# Design review: a minibinder against a Penaeus MSS4-like protein

Target, a putative guanine nucleotide exchange factor MSS4-like from Penaeus (possibly one domain of it): MADTNCLVREGQNSCVVKCIHCESRVLSPQSATFLSQSHALPTPTQPKDQPSPNTEDLGEWWVVDDMFTFDNIGFSHTVGSTKYLVCADCERGPVGWHDNTTKKSYVALARVKHT

Starting binder, the first current lead: QNIIRELLRRLDDYEIRIKKSKDGKHLIIIKRNEEAQREVKRILRRMGTEIRIFYKGDYIIFILRNFSFFAN

Backbone model:
Amino acid sequence: MADTNCLVREGQNSCVVKCIHCESRVLSPQSATFLSQSHALPTPTQPKDQPSPNTEDLGEWWVVDDMFTFDNIGFSHTVGSTKYLVCADCERGPVGWHDNTTKKSYVALARVKHT
Amino acid sequence: QNIIRELLRRLDDYEIRIKKSKDGKHLIIIKRNEEAQREVKRILRRMGTEIRIFYKGDYIIFILRNFSFFAN
Repeated sequence: MADTNCLVREGQNSCVVKCIHCESRVLSPQSATFLSQSHALPTPTQPKDQPSPNTEDLGEWWVVDDMFTFDNIGFSHTVGSTKYLVCADCERGPVGWHDNTTKKSYVALARVKHT
Repeated sequence: QNIIRELLRRLDDYEIRIKKSKDGKHLIIIKRNEEAQREVKRILRRMGTEIRIFYKGDYIIFILRNFSFFAN
């Protein structure tokens, strides 16, 4: 993992953000804002027959104000006030979440590749 | 911008994919079904637009002609 300081320049991503699995380009450099904030995100693997998804608390996010900033992203249907983000090409995720109230999207640094 | 915002509002209950084509155009992609086709056609007919629609297999593809809808 690259150090977060190397990934952030003037509050924005310095690198291309890609899908870990298929390397599809998700965000171009300088297109998202870094946010340090704890937020739960469902784990990529979910136990069968569970009443609620297993989640993981993640602390570092790329904030995207406009969904058309993305080079490649999928949005789930709405769950409560949230949509979950997936790779549009391989459909794996969640790599982040989208707030239907503010219309902001949050991509977890831990769930993507930086190059 | 108003047309694209209204389209996205009406697609809130759908899974959507956002992609950027090689020539820089934005694509909105949804699964094709009869209800989705009627809703999308009603919106586009009512508003008229720079949005183009292609049907490809099981998908409806909206091509957003102009990035300026969001920049200005």

All structures and binding effects described here were computed; none has been measured in the laboratory.

## Ile28→Met/Leu64→Ala

Ile28, on the binder's second strand, and Leu64, on its fourth, both packed against the target's Phe68. This mutant gave the first a longer, more flexible side chain and cut the second back to a methyl group. It was predicted to be deleterious, by a plain margin, so the current lead stayed as it was. Met28 still met Phe68, but Ala64 had no lasting contact with the target. Elsewhere, binder Ile16 lost its packing against target Phe75, and Ile18 lost Ile73. Alanine is probably too small to replace leucine's hydrophobic cover, though the pair does not show how much each change cost.

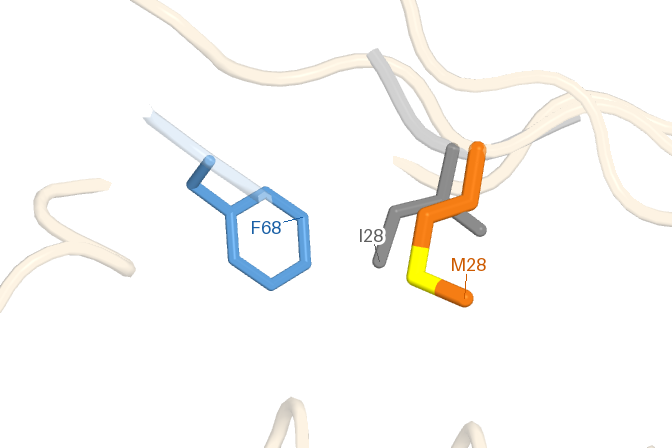
Ile28→Met beside target Phe68, with the old side chain in gray, the new one in orange and the target residue in blue. Here and below, any dashes link polar atoms that lie close in one sampled model; the text follows the consensus of the predictions, so the two can differ.

## Ala71→Gln

Ala71 sits in the loop at the binder's C-terminal end and had no lasting contact with the target. The change put a longer, polar side chain there. It was predicted to be neutral, and the lead was kept. Gln71 did not settle against the target either, which probably explains why the swap mattered so little.

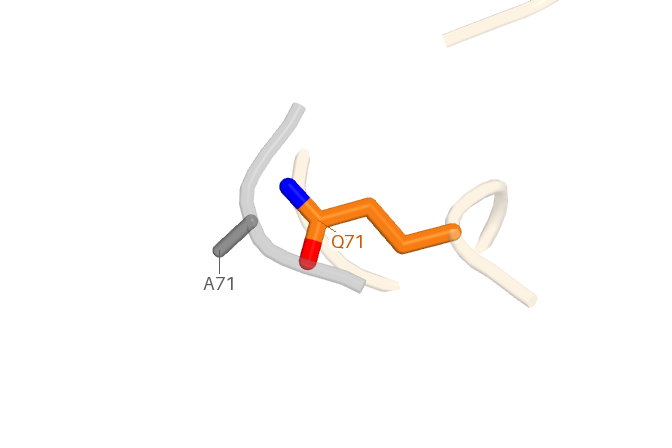
Ala71→Gln, with the old binder laid onto the new pose; no target residue is close enough to be drawn.

## Ile16→Trp/Phe70→Trp

Ile16, on the first strand, packed against target Phe75 and shared a backbone-to-backbone hydrogen bond with it. Phe70, in the C-terminal loop, had no steady target contact. Both became tryptophan. The mutant scored below the current lead in the predictions, and the lead did not change. Trp16 kept both links to Phe75 and added Met67, while binder Leu7, Leu8 and Arg17 gained contacts with target Met67, Lys103 and Gly74. Against that, Leu8 lost Phe68, and Ile18 lost Ile73 and Phe75. The bulk of tryptophan may have disturbed neighboring hydrophobic contacts, but the two changes were not separated.

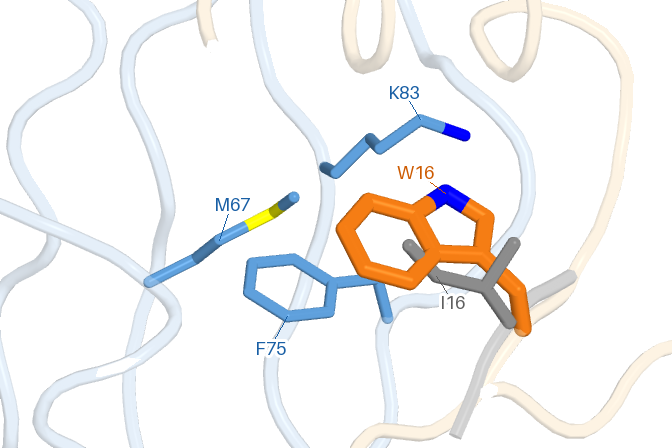
Ile16→Trp with target residues Met67, Phe75 and Lys83.

## Tyr14→Trp/Lys19→Met

Tyr14, in the loop before the first strand, lightly touched target Phe75, Ser76, His77 and Lys83. Lys19, on that strand, formed a salt bridge with target Asp89. The mutant enlarged the aromatic ring system at 14 and removed the charge at 19. It was predicted to be strongly deleterious, and the lead was retained. The model no longer placed the binder with confidence, so no new contacts can be read. Methionine cannot pair with Asp89's charge, a likely part of the loss, but Trp14 may share the blame.

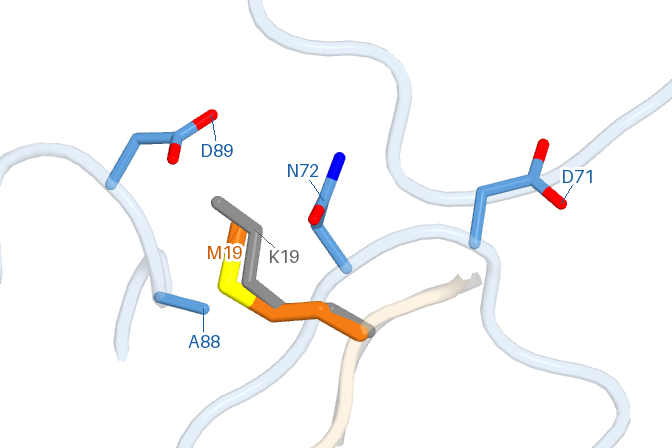
Lys19→Met with target residues Asp71, Asn72, Ala88 and Asp89.

## Arg5→Glu

Arg5 lies on the first helix and, in this lead, had no steady contact with the target. The change reversed its charge. It was predicted to be neutral, and the lead went forward unaltered. Glu5 made no lasting contact either, so the new charge probably had no close partner to attract or repel.

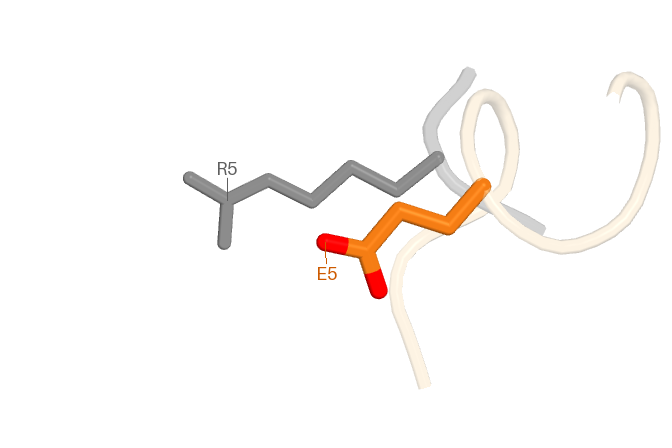
Arg5→Glu on the binder's first helix; no target residue is close enough to be drawn.

## Asp12→Ala/Ile18→Ala

Asp12, in the loop after the helix, used its backbone to hydrogen-bond with target Thr78 and Lys83. Ile18, on the first strand, packed against target Met67, Phe68, Ile73 and Phe75 and shared a backbone-to-backbone hydrogen bond with Ile73. Both side chains were cut to alanine. The mutant scored far below the current lead in the predictions and was not carried forward. Its binding pose was too uncertain to yield contacts. Losing most of Ile18's hydrophobic bulk is a plausible cause, but the cost of the change at Asp12 remains unknown.

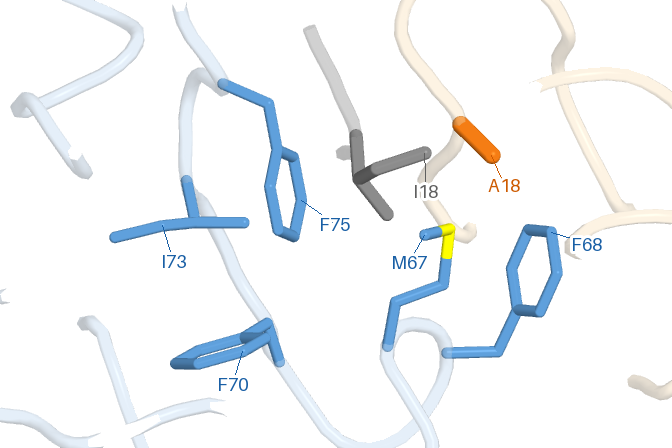
Ile18→Ala laid onto the earlier design's pose, with target residues Met67, Phe68, Phe70, Ile73 and Phe75.

## Asp12→Ser/Lys19→Gly

This mutant returned to Asp12, with its backbone bonds to target Thr78 and Lys83, and to Lys19, with its salt bridge to target Asp89. Serine removed one charge and glycine removed a whole side chain. The pair was predicted to be strongly deleterious, leaving the lead in place. Again there was no reliable pose to inspect. Gly19 has nothing with which to pair with Asp89, which probably hurt, though Ser12 was never tested apart from it.

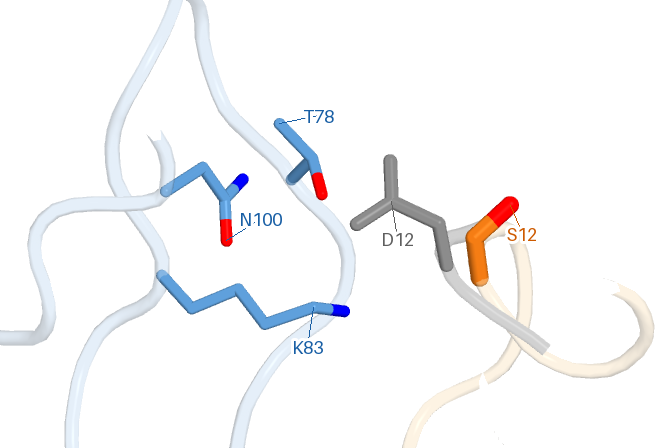
Asp12→Ser with target residues Thr78, Lys83 and Asn100.

## Glu15→Tyr/Asn72→Gln

Glu15, in the loop leading into the first strand, packed against target Ser76. Asn72, the binder's last residue, had no steady target contact. The first became a large aromatic residue, and the second a slightly longer amide. The mutant was predicted to be deleterious, plainly but not drastically, and the lead held. Tyr15 reached target Gly74, Phe75, Ser76 and Val86, and binder Ile4, Arg5 and Leu8 gained contacts with Met67, Lys103 and Phe75. Yet Leu8 lost Phe68, and Ile16 lost its packing against Phe75. The larger side chain may have gained its contacts at its neighbors' expense.

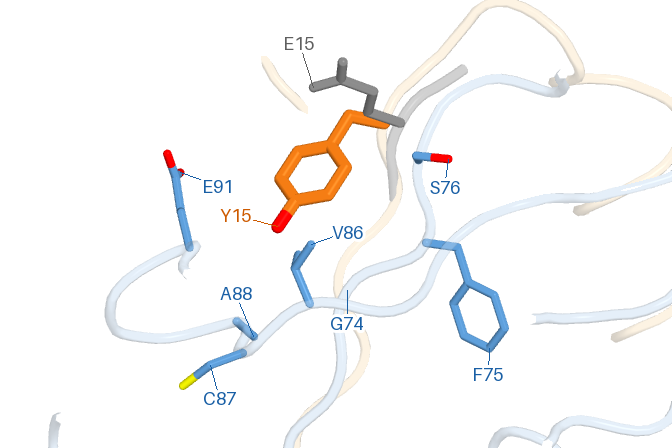
Glu15→Tyr with target residues Gly74, Phe75, Ser76, Val86, Cys87, Ala88 and Glu91.

## Ile18→Asn/Phe70→Tyr

Ile18 still packed against target Met67, Phe68, Ile73 and Phe75, with its backbone bonded to Ile73. Phe70 remained without a steady target contact. Here asparagine replaced the isoleucine, and tyrosine the phenylalanine. In the predictions the mutant fell far below the current lead, which therefore stood. The model gave no trustworthy placement. A polar amide is a poor match for those hydrophobic target side chains, so Asn18 is the likelier culprit, although Tyr70 was changed alongside it.

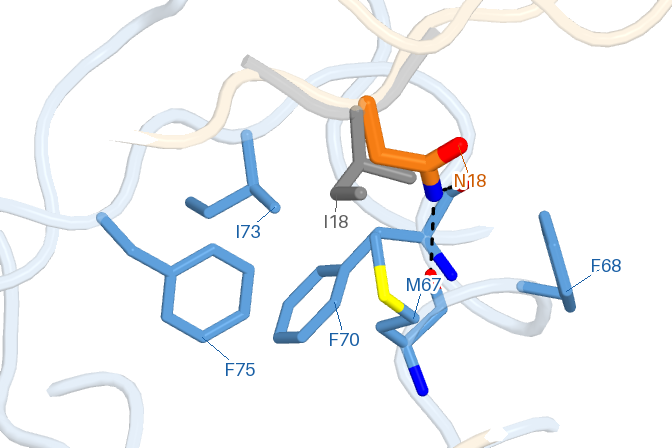
Ile18→Asn with target residues Met67, Phe68, Phe70, Ile73 and Phe75.

## Ile18→Asn/Lys19→Arg

The same asparagine was tried at Ile18, which had the same hydrophobic contacts as before. Its partner this time was arginine at Lys19, the residue that formed a salt bridge with target Asp89. The mutant was predicted to be strongly deleterious, and the lead was not replaced. Once more, no dependable contacts emerged. Arginine keeps the positive charge, so the polar residue at 18 again looks the more probable cause, but arginine was not tested alone.

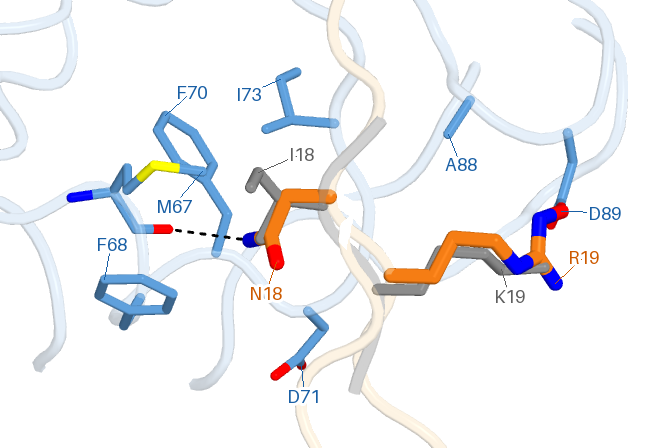
Ile18→Asn and Lys19→Arg with target residues Met67, Phe68, Phe70, Asp71, Ile73, Ala88 and Asp89.

## Tyr14→Phe

Tyr14 made only light contact with target Phe75, Ser76, His77 and Lys83. The change removed its hydroxyl group and kept the aromatic ring. It was predicted to be neutral, so the lead stayed put. Phe14 touched the same four residues just as lightly, which suggests that the hydroxyl contributed little here.

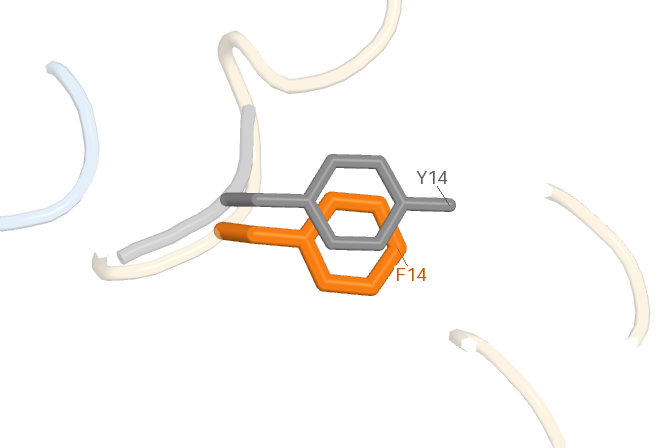
Tyr14→Phe in the loop before the first strand; no target residue is close enough to be drawn.

## Lys20→Val

Lys20, on the first strand, met target Asp71 in three ways: a backbone-to-backbone hydrogen bond, side-chain packing and a salt bridge. Valine took its place, with no other change. The mutant was predicted to be strongly deleterious and was set aside. The model could not settle on a pose. Valine cannot form a salt bridge with Asp71, and that lost charge pairing is the probable reason.

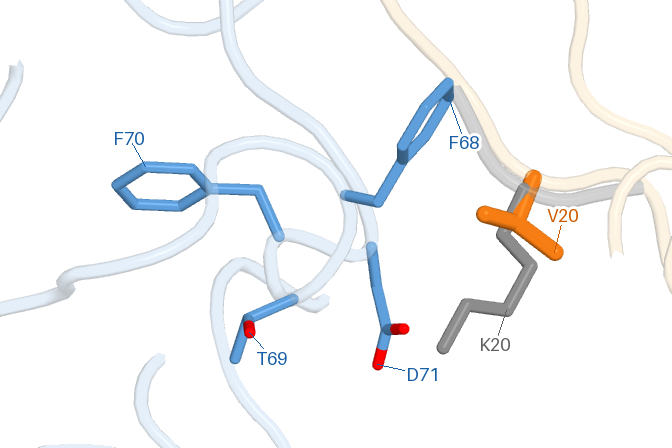
Lys20→Val with target residues Phe68, Thr69, Phe70 and Asp71.

## Ile18→Leu/Ile60→Val

Ile18 had its usual contacts with target Met67, Phe68, Ile73 and Phe75. Ile60, on the fourth strand, had no steady target contact. Both changes kept hydrophobic side chains. The mutant scored below the current lead in the predictions, by a plain margin, and the lead remained. Leu18 kept its backbone bond to Ile73 but lost its packing there. Binder Ile4 gained Met67, Arg5 gained Lys103, and Asp12 gained a backbone-to-backbone bond with Thr78. In exchange, Asp12 lost its backbone bond to Lys83, Leu8 lost Phe68, and Ile16 lost its packing against Phe75. This mix does not clearly explain the result, or say which change was responsible.

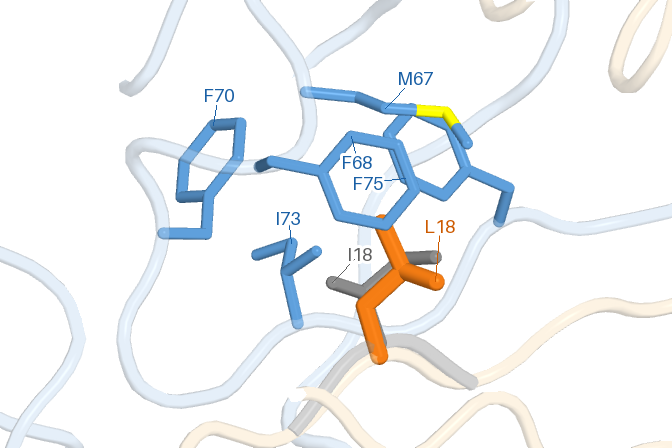
Ile18→Leu with target residues Met67, Phe68, Phe70, Ile73 and Phe75.

## Glu15→Asp/Ala71→Gln

Glu15 packed against target Ser76, while Ala71 had no lasting target contact. The first change shortened an acidic side chain; the second was the glutamine already tried alone. The mutant was predicted to be beneficial, by a plain margin, and became the current lead. Asp15 kept Ser76 and added hydrogen bonds to target His77, including one to its backbone. Asp12 gained a backbone-to-backbone bond with Thr78, and Lys19 a hydrogen bond to target Asn72, while Ile18 lost its packing against Ile73. Because Ala71→Gln alone had been neutral, the gain probably came from Asp15 and its new polar contacts.

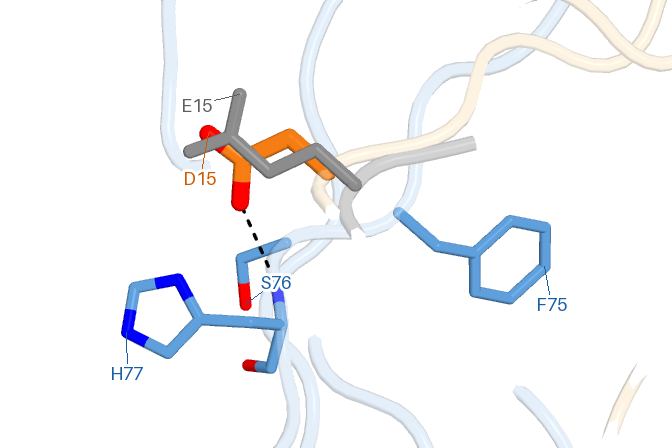
Glu15→Asp with target residues Phe75, Ser76 and His77.

## Ile18→Leu

In the new lead, Ile18 packed against target Met67, Phe68 and Phe75 and kept its backbone bond to Ile73. Leucine was now tried there alone. It was predicted to be beneficial, again plainly, and the mutant became the lead. Leu18 kept those contacts and regained the packing against Ile73, although binder Ile28 lost Phe68. The fuller hydrophobic contact may account for the gain. The earlier leucine mutant also carried Ile60→Val and lacked Asp15, so the reason for the different result is not settled.

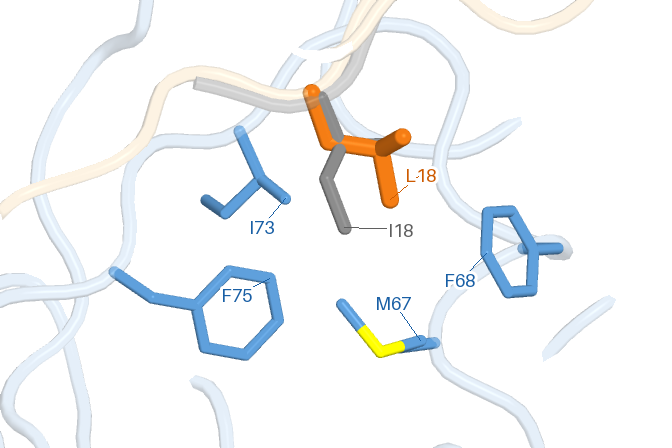
Ile18→Leu with target residues Met67, Phe68, Ile73 and Phe75.

## Lys20→Asp/His26→Arg

Lys20 held target Asp71 through a salt bridge and a backbone-to-backbone hydrogen bond. His26, on the second strand, packed against target Phe68. The mutant reversed the charge at 20 and placed a longer, positively charged side chain at 26. It was predicted to be strongly deleterious, and the lead was unchanged. The binder adopted a different pose in which neither new residue had a steady target contact. An aspartate at 20 would probably be repelled by Asp71, though Arg26 may also have contributed.

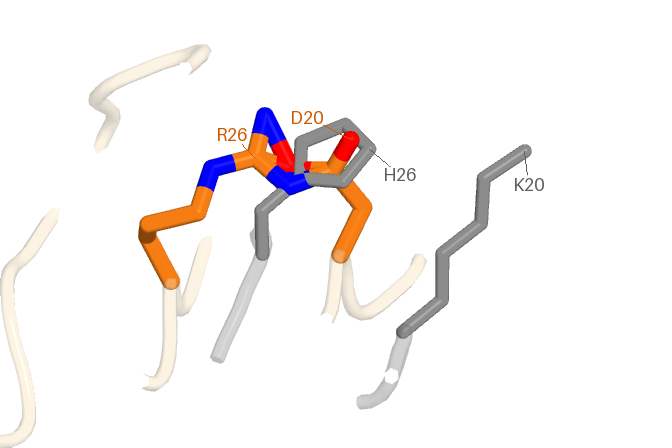
Lys20→Asp and His26→Arg, with the old binder laid onto the new pose; no target residue is close enough to be drawn.

## Arg17→Phe

Arg17, on the first strand, packed against target Ala88 and Glu91 and formed a salt bridge with Glu91. Phenylalanine replaced it, as the only change. The mutant scored plainly below the current lead in the predictions and went no further. Phe17 still packed against both residues and added Gly74, and Lys19 gained Ala88. However, Asp12 lost its backbone bond with Thr78, and Lys19 its hydrogen bond to target Asn72. The aromatic ring offered contact but no charge to pair with Glu91, which is the likely shortfall.

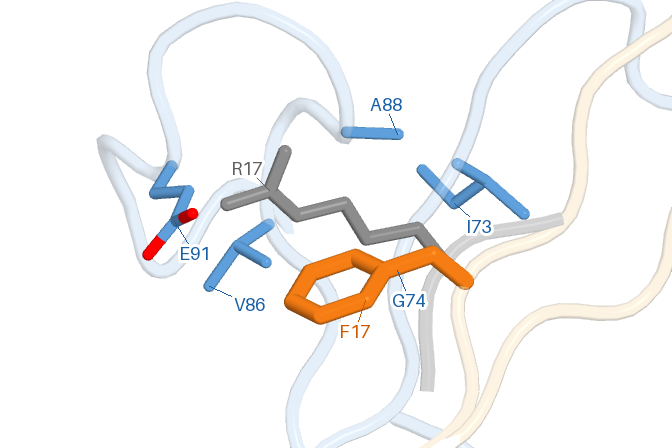
Arg17→Phe with target residues Ile73, Gly74, Val86, Ala88 and Glu91.

## Leu8→Val/Lys31→Arg

Leu8, on the first helix, packed against target Met67 and Phe68. Lys31, on the second strand, had no steady target contact. The mutant trimmed the first and exchanged one positive side chain for another at the second. It was predicted to be beneficial, by a plain margin, and became the lead. Val8 kept only Met67, but Arg31 formed a salt bridge with target Glu91. Binder Gln1 gained Phe68, and Arg5 gained Met67 and a salt bridge with Asp66. Leu18 lost Phe68 and Ile73, and Leu64 lost Phe68. The added charge pairs may outweigh the lost hydrophobic contact, but the two changes were not separated.

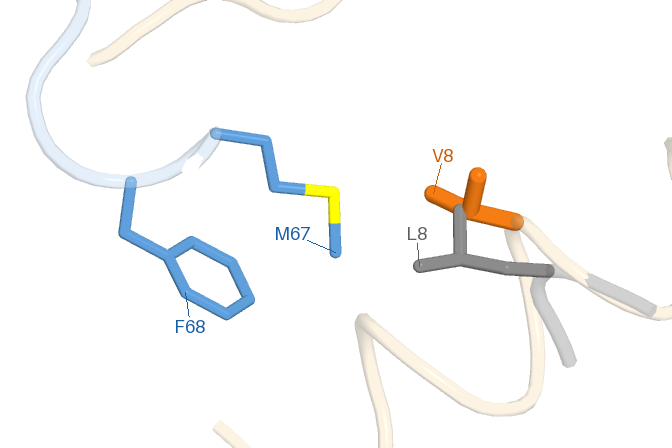
Leu8→Val with target residues Met67 and Phe68.

## The final design

That last lead was the best design overall, predicted to be far better than the starting binder. It carries Leu8→Val, Glu15→Asp, Ile18→Leu, Lys31→Arg and Ala71→Gln.

Final binder: QNIIRELVRRLDDYDIRLKKSKDGKHLIIIRRNEEAQREVKRILRRMGTEIRIFYKGDYIIFILRNFSFFQN

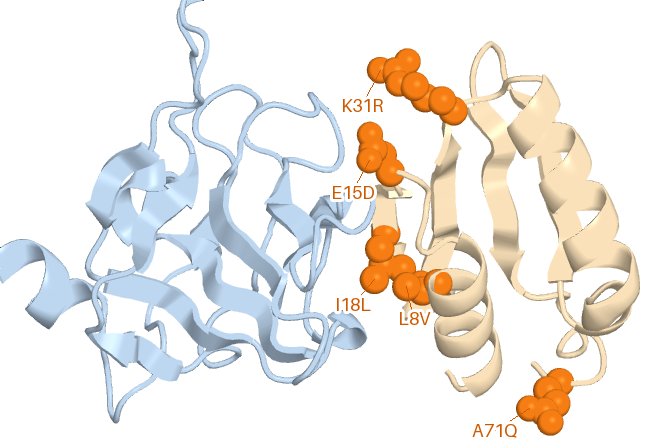
The whole final complex, with the target in pale blue, the binder in pale orange and the side chains that differ from the start shown as orange spheres.

## What this target wants from a binder

The predictions favor a first strand that combines hydrophobic and positively charged side chains. Position 18 needs a hydrophobic residue of useful size: leucine was favored in the improved lead, while mutants with alanine or asparagine did very badly, always alongside another change. Ile16 suits target Phe75, and tryptophan there brought no predicted gain in its one paired test.

Lys20 has the clearest case for a positive charge, opposite target Asp71; avoid valine, and probably aspartate. Keep Arg17 for Glu91, since phenylalanine alone was worse. Lys19 is worth keeping for Asp89, although every test there included a second change.

In the loop before the strand, a short acidic residue at 15 is favored near Ser76 and His77, over a bulky tyrosine. Asp12 is best left alone, though its own importance was never isolated. Position 14 accepted tyrosine or phenylalanine; tryptophan is doubtful.

Around Met67 and Phe68, modest hydrophobic residues at 4 and 8 fit the final model, as does His26. Arginine at 31 can pair with Glu91. Arg5 tolerated a charge reversal in the starting design, but it now pairs with Asp66, so that result may no longer hold. Position 71 appears free to vary. Above all, extra contacts should not be bought by disturbing the hydrophobic packing or charge pairs already in place.